# Tuning a minibinder against a Salmoninae pyrin domain-containing protein

The target is a pyrin domain-containing protein from Salmoninae.

Target sequence: MIIVVFHCLDVSRSYNAWIGILRRLLATLEELVTDELKMFQWFLNQNVLEGFSSIPSSRLENADRQDTVDKMVETYGPEGAVKISLEILRKMDQNNLAENLIICP

Starting binder, 69 residues: NNESLPPPDPRHLKTLLRAFKMERRKNRTPSRETRESWKRFLRAMLEAAKEIGDEELIKEIEELMKEIQ

All structures and outcomes here come from computational predictions of the interface, not from measurements.

## Round 1

The binder's Pro6, in the N-terminal loop, rests against target Arg23 and forms a backbone hydrogen bond with it. Does mutating proline 6 to valine damage the interface?

No, predicted binding holds. Valine keeps no steady contact, which suggests that this loop attachment contributes little. The starting binder remains the parent sequence.

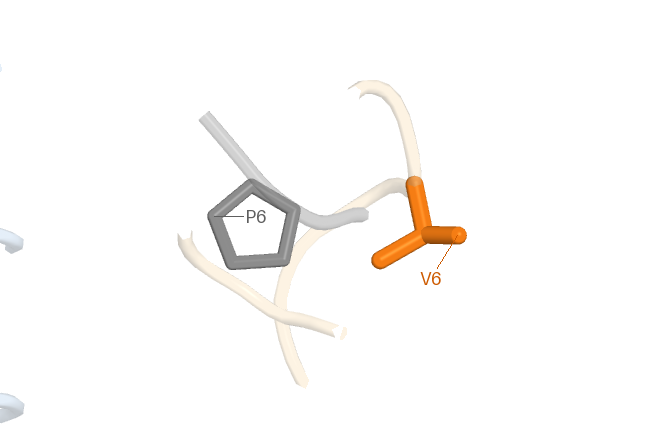
Proline 6 to valine, with the old binder overlaid on the new pose, the old side chain gray and the new one orange; target residues, blue in these close-ups, are too distant to appear. Only one of the repeated predictions is pictured each time, with dashes for its possible hydrogen bonds; the description keeps to bonds found in a majority of the models.

## Round 2

The binder's Ser4, in the same loop, has no lasting contact with the target. Does the serine 4 to glycine variant hold on as well as before?

Yes, about as well in the prediction. Glycine makes no steady contact either, so there is probably little to lose. The parent sequence stays.

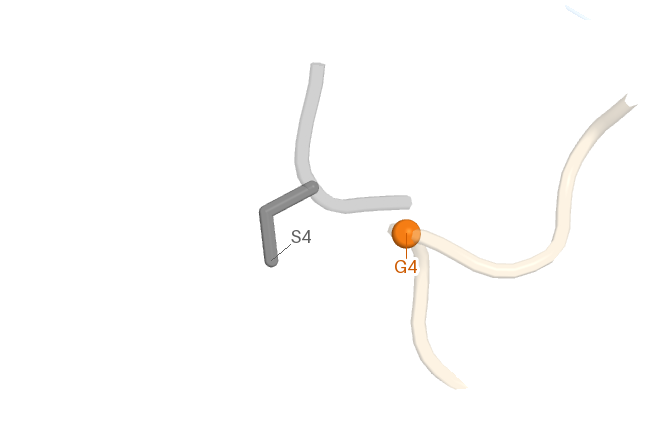
Serine 4 to glycine, with no target residue near enough to draw.

## Round 3

The binder's Ala44, in helix 2, lies against target Tyr15. Does alanine 44 to glutamine gain or lose affinity?

Neither, by prediction, and it is not kept. Glutamine touches the same tyrosine, so the site seems to have room for a longer side chain without rewarding it.

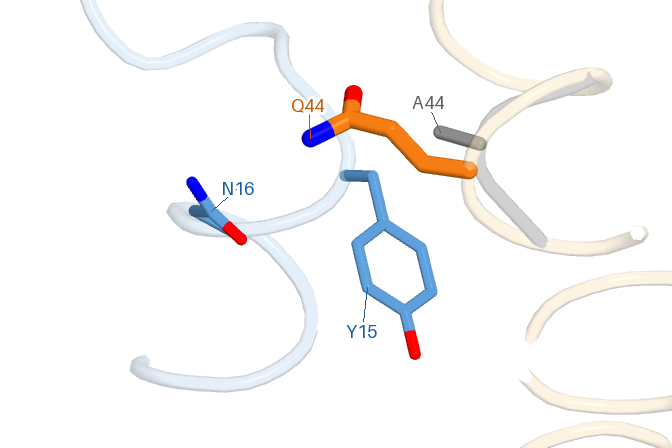
Alanine 44 to glutamine, beside target Tyr15 and Asn16.

## Round 4

The binder's Arg11, in helix 1, leans on target Gln66 and forms salt bridges with Asp67 and Asp70. Does arginine 11 to glutamate raise, lower or preserve binding?

It lowers predicted binding and is dropped. The model cannot place this variant with confidence, but a negative charge facing the aspartates would plausibly turn attraction into repulsion.

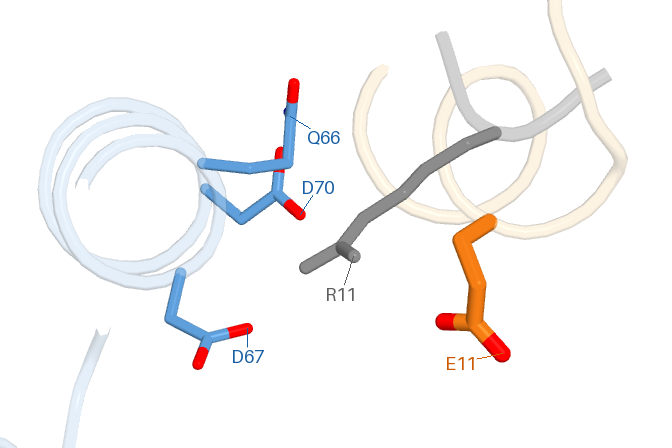
Arginine 11 to glutamate, with target Gln66, Asp67 and Asp70.

## Round 5

The binder's Leu16, in helix 1, nestles among target Tyr15, Trp18, Ile19 and Leu22. Is leucine 16 to phenylalanine worth making?

Probably not: binding is predicted to fall sharply, and leucine stays. No reliable pose emerges. Phenylalanine is also hydrophobic, but its broad, rigid ring may not fit the space that leucine fills.

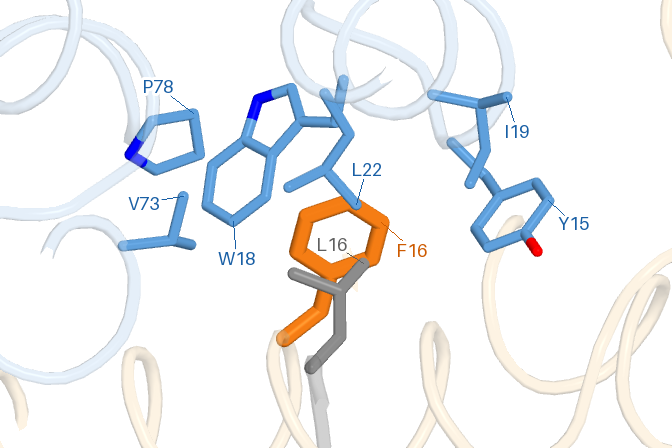
Leucine 16 to phenylalanine, among target Tyr15, Trp18, Ile19, Leu22, Val73 and Pro78.

## Round 6

The binder's Leu16 still occupies that hydrophobic patch. Does leucine 16 to glutamate harm the interface?

Yes, predicted binding suffers badly, and the mutation is discarded. The pose is again uncertain. Burying a carboxylate among these side chains would likely cost it its surrounding water, with no positive partner to compensate.

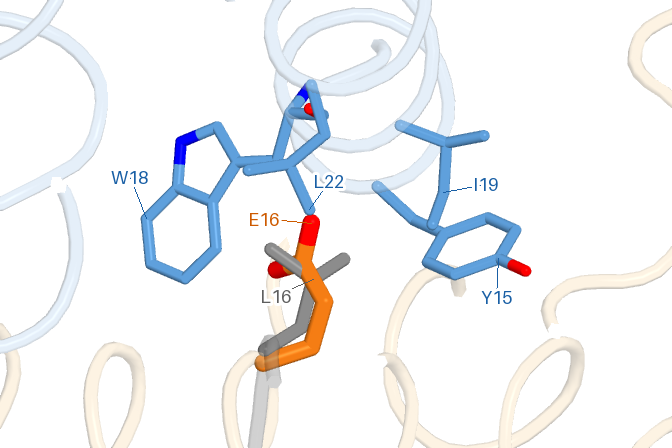
Leucine 16 to glutamate, facing target Tyr15, Trp18, Ile19 and Leu22.

## Round 7

At the same hydrophobic contact, does a binder with leucine 16 to alanine keep its grip?

No, it is predicted to hold far less well, and no trustworthy pose is found. Alanine suits a helix but probably leaves a gap. Taken together, the substitutions suggest that this position needs both nonpolar character and the proper size. Leucine is retained.

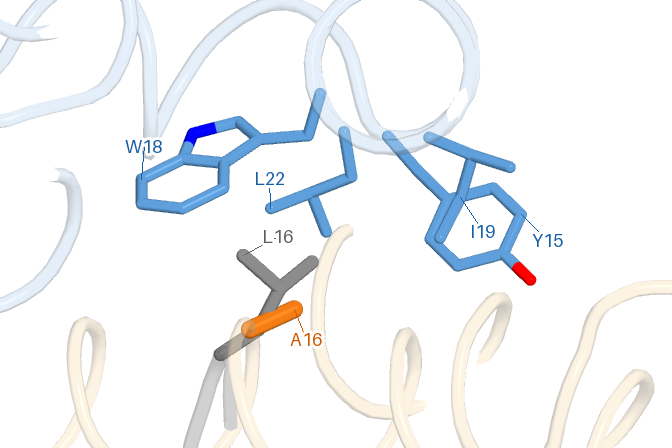
Leucine 16 to alanine, with target Tyr15, Trp18, Ile19 and Leu22.

## Round 8

The binder's His12, in helix 1, touches target Leu22. Does histidine 12 to glutamate lose or gain affinity?

It gains a great deal of predicted affinity and becomes the parent sequence. Glu12 lies along target Ile19 and Leu22 and forms a salt bridge with Arg23. Binder Pro7 adds a backbone hydrogen bond to that arginine, though binder Leu16 loses touch with Leu22. Glutamate probably suits this spot because its carbon stem covers hydrophobic surface while its tip reaches a positive charge.

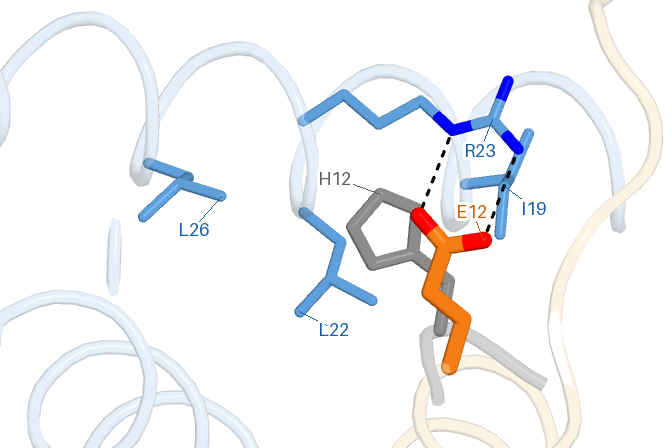
Histidine 12 to glutamate, near target Ile19, Leu22, Arg23 and Leu26.

## Round 9

The binder's Glu12 now contacts target Ile19, Leu22 and Arg23. Does glutamate 12 to glutamine raise, lower or preserve binding?

It lowers computed binding, so glutamate stays. Gln12 keeps only Leu22, and binder Pro7 loses its hydrogen bond, among other shifts. Since glutamine is nearly the same shape but neutral, the charge appears to matter.

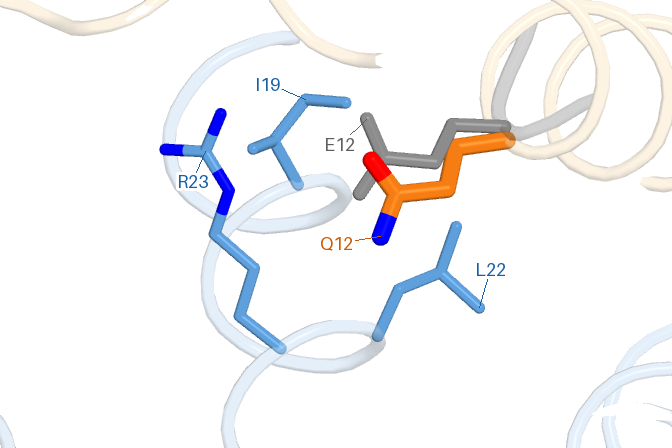
Glutamate 12 to glutamine, with target Ile19, Leu22 and Arg23.

## Round 10

The binder's Arg11 touches target Gln66 and pairs with Asp67 and Asp70. Is arginine 11 to tyrosine worthwhile?

Probably not, as binding is expected to fall; arginine is kept. Tyr11 sits against Gln66 and Asp70 and hydrogen-bonds to both aspartates, while binder Glu23 loses its salt bridge to target Arg13. As with glutamate here, the missing positive charge is a likely cause: neutral hydrogen bonds seem an incomplete substitute.

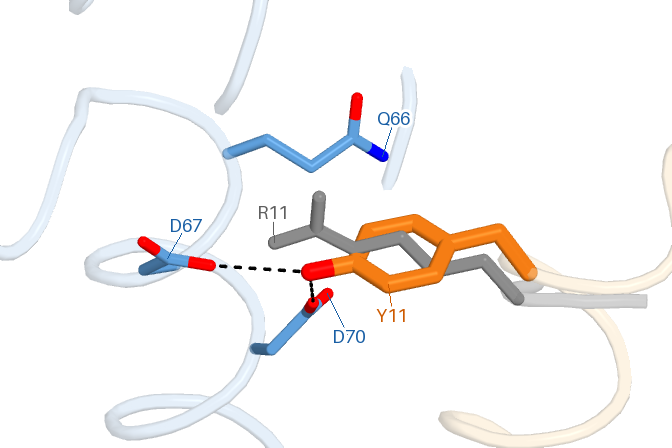
Arginine 11 to tyrosine, beside target Gln66, Asp67 and Asp70.

## Round 11

The binder's Phe41, in helix 2, presses against target Ser14, Tyr15 and Trp18. Does phenylalanine 41 to tyrosine damage the interface?

Yes, predicted binding suffers severely, and phenylalanine stays. Tyr41 retains only Trp18. Binder Ala19 also parts from Trp18, and binder Glu23 from target Arg13. The added hydroxyl may find neither room nor a partner, unsettling the neighboring contacts.

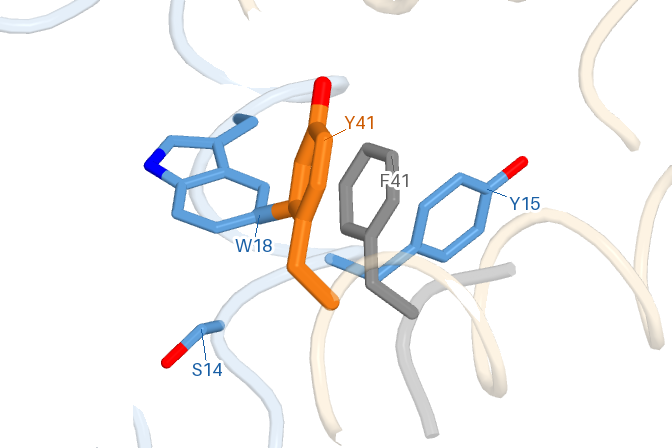
Phenylalanine 41 to tyrosine, with target Ser14, Tyr15 and Trp18.

## Round 12

The binder's Glu12 spans target Ile19 and Leu22 to reach Arg23. Does the glutamate 12 to serine variant hold on as well?

No, its modelled hold is far weaker, and it is set aside. Ser12 only grazes target Leu22 and Gln66, and both the salt bridge and binder Pro7's hydrogen bond vanish. Serine gives up length as well as charge, which may explain why it costs more than glutamine.

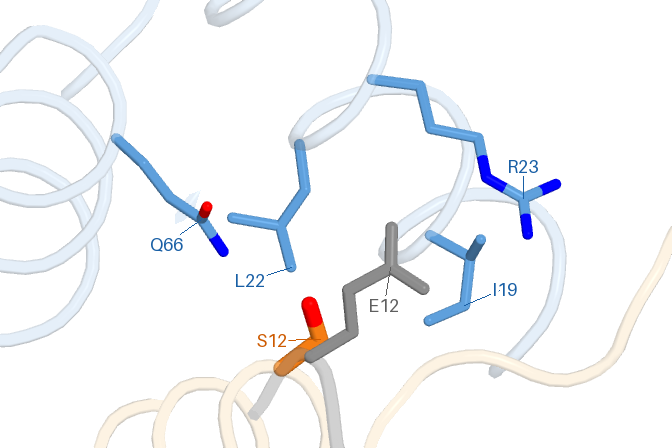
Glutamate 12 to serine, near target Ile19, Leu22, Arg23 and Gln66.

## Round 13

The binder's Pro8, in the N-terminal loop, just brushes target Tyr15, Ile19 and Arg23. Does proline 8 to alanine gain or lose affinity?

It gains predicted affinity and joins Glu12 in the new parent sequence. Ala8 touches the same residues just as lightly, so its own contacts do not explain the result. Elsewhere, binder Pro6 settles against target Arg23 and binder Leu16 regains Leu22, perhaps because the loop is less constrained.

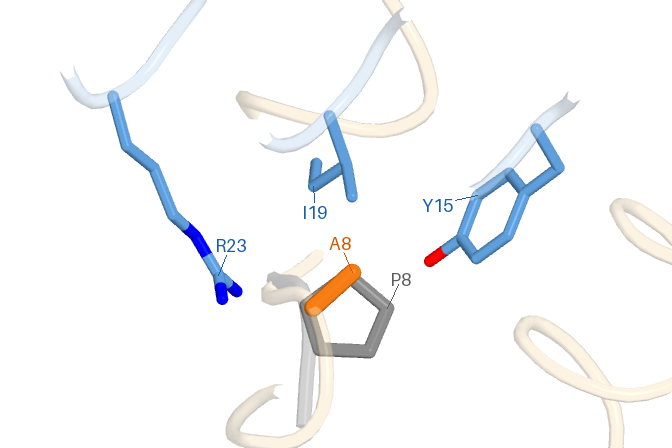
Proline 8 to alanine, with target Tyr15, Ile19 and Arg23.

## Round 14

The binder's Ala19, in helix 1, tucks against target Trp18 and Val73. Does alanine 19 to aspartate raise, lower or preserve binding?

It lowers predicted binding greatly and is rejected. Asp19 forms a salt bridge with target Arg13 and touches Pro78, but alanine's contacts are gone, and binder Glu23, Phe41 and Ala48 also lose packing. The new bridge apparently cannot pay for putting a larger, polar group in a snug hydrophobic spot.

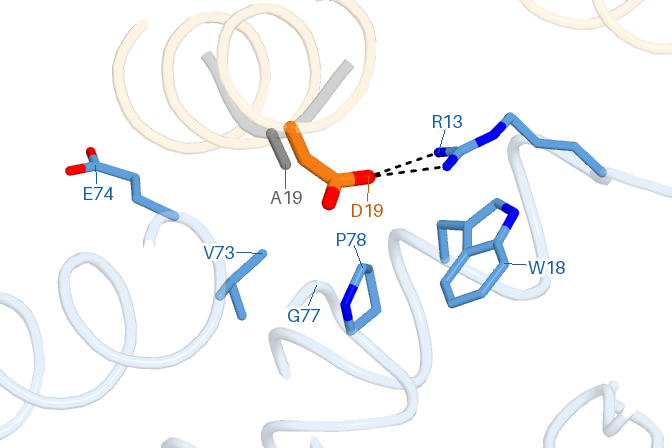
Alanine 19 to aspartate, among target Arg13, Trp18, Val73, Glu74 and Pro78.

## Round 15

The binder's Ser37, in helix 2, hydrogen-bonds to target Arg13. Is serine 37 to glutamate worth it?

Not for binding: little change is expected, so serine stays. Glu37 replaces the hydrogen bond with a salt bridge. Target Arg13 sits in a loop and already pairs with binder Glu23, so another acidic partner may add little.

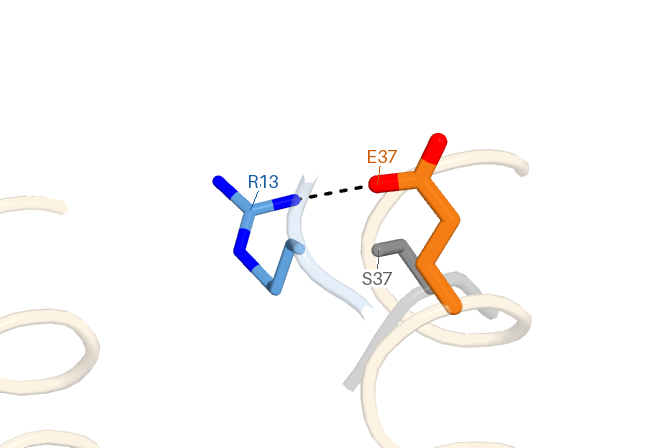
Serine 37 to glutamate, next to target Arg13.

## Round 16

The binder's Glu23, in helix 1, rests on target Arg13 and Trp18 and forms a salt bridge with the arginine. Does glutamate 23 to glutamine hurt the interface?

No, binding likely holds in the model, and the parent sequence stands. Gln23 keeps Trp18 but lets go of Arg13. This salt bridge therefore seems dispensable, unlike the one at binder position 12.

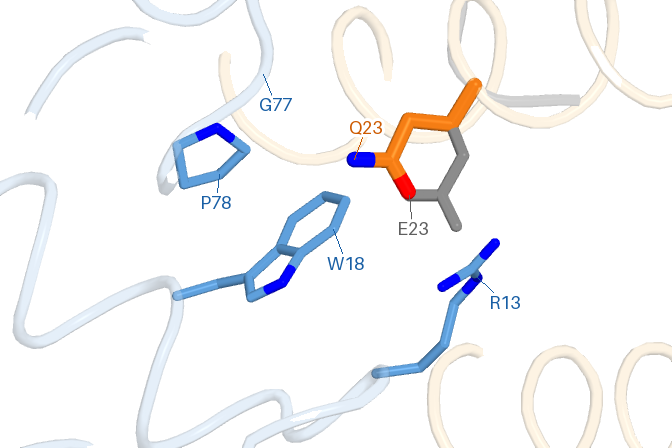
Glutamate 23 to glutamine, with target Arg13, Trp18, Gly77 and Pro78.

## Round 17

The binder's Ala19 still sits against target Trp18 and Val73. Does the alanine 19 to asparagine variant hold on as well as before?

No, its predicted grip is much weaker, and alanine remains. Asn19 hydrogen-bonds to the target backbone at Val73 and Glu74 and leans on Glu74, but leaves Trp18. Binder Leu16 loses target Tyr15, and binder Glu23 loses its salt bridge. Because neutral asparagine suffers as aspartate does, bulk or polarity is a likelier cause than charge alone.

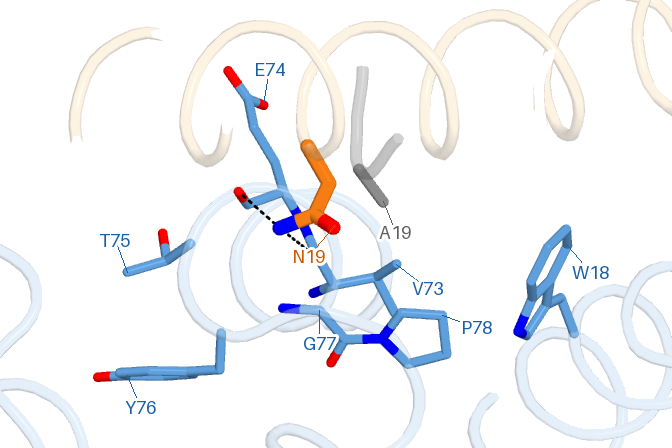
Alanine 19 to asparagine, near target Trp18, Val73, Glu74, Thr75 and Pro78.

## What this target wants from a binder

The best design carries histidine 12 to glutamate and proline 8 to alanine, and is predicted to bind far better than the starting binder.

Final sequence: NNESLPPADPRELKTLLRAFKMERRKNRTPSRETRESWKRFLRAMLEAAKEIGDEELIKEIEELMKEIQ

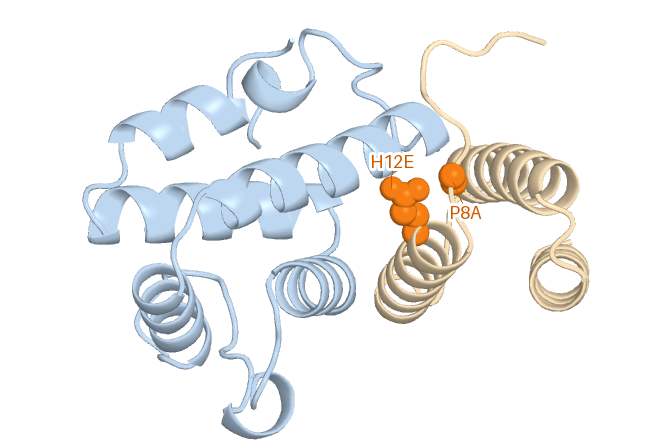
The final complex, with the target pale blue, the binder pale orange and the side chains that differ from the start as orange spheres.

The predictions favor a closely fitted nonpolar core around target Tyr15 and Trp18: leucine at binder position 16, a small alanine at 19 and phenylalanine at 41. They disfavor a ring, a charge or a shorter side chain at 16, larger polar residues at 19, and an added hydroxyl at 41, even where new polar bonds form.

Beside that core, they favor complementary charges: binder Arg11 facing target Asp67 and Asp70, and binder Glu12, long enough to cross target Ile19 and Leu22 to Arg23. Neutral replacements weaken predicted binding at both positions, as does reversing the charge at 11.

In the binder's loop, alanine is preferred to proline at 8. The mutations tried at binder positions 4, 6, 23, 37 and 44 change little, so the predictions give no reason to pursue more salt bridges to target Arg13, least of all at the expense of the core.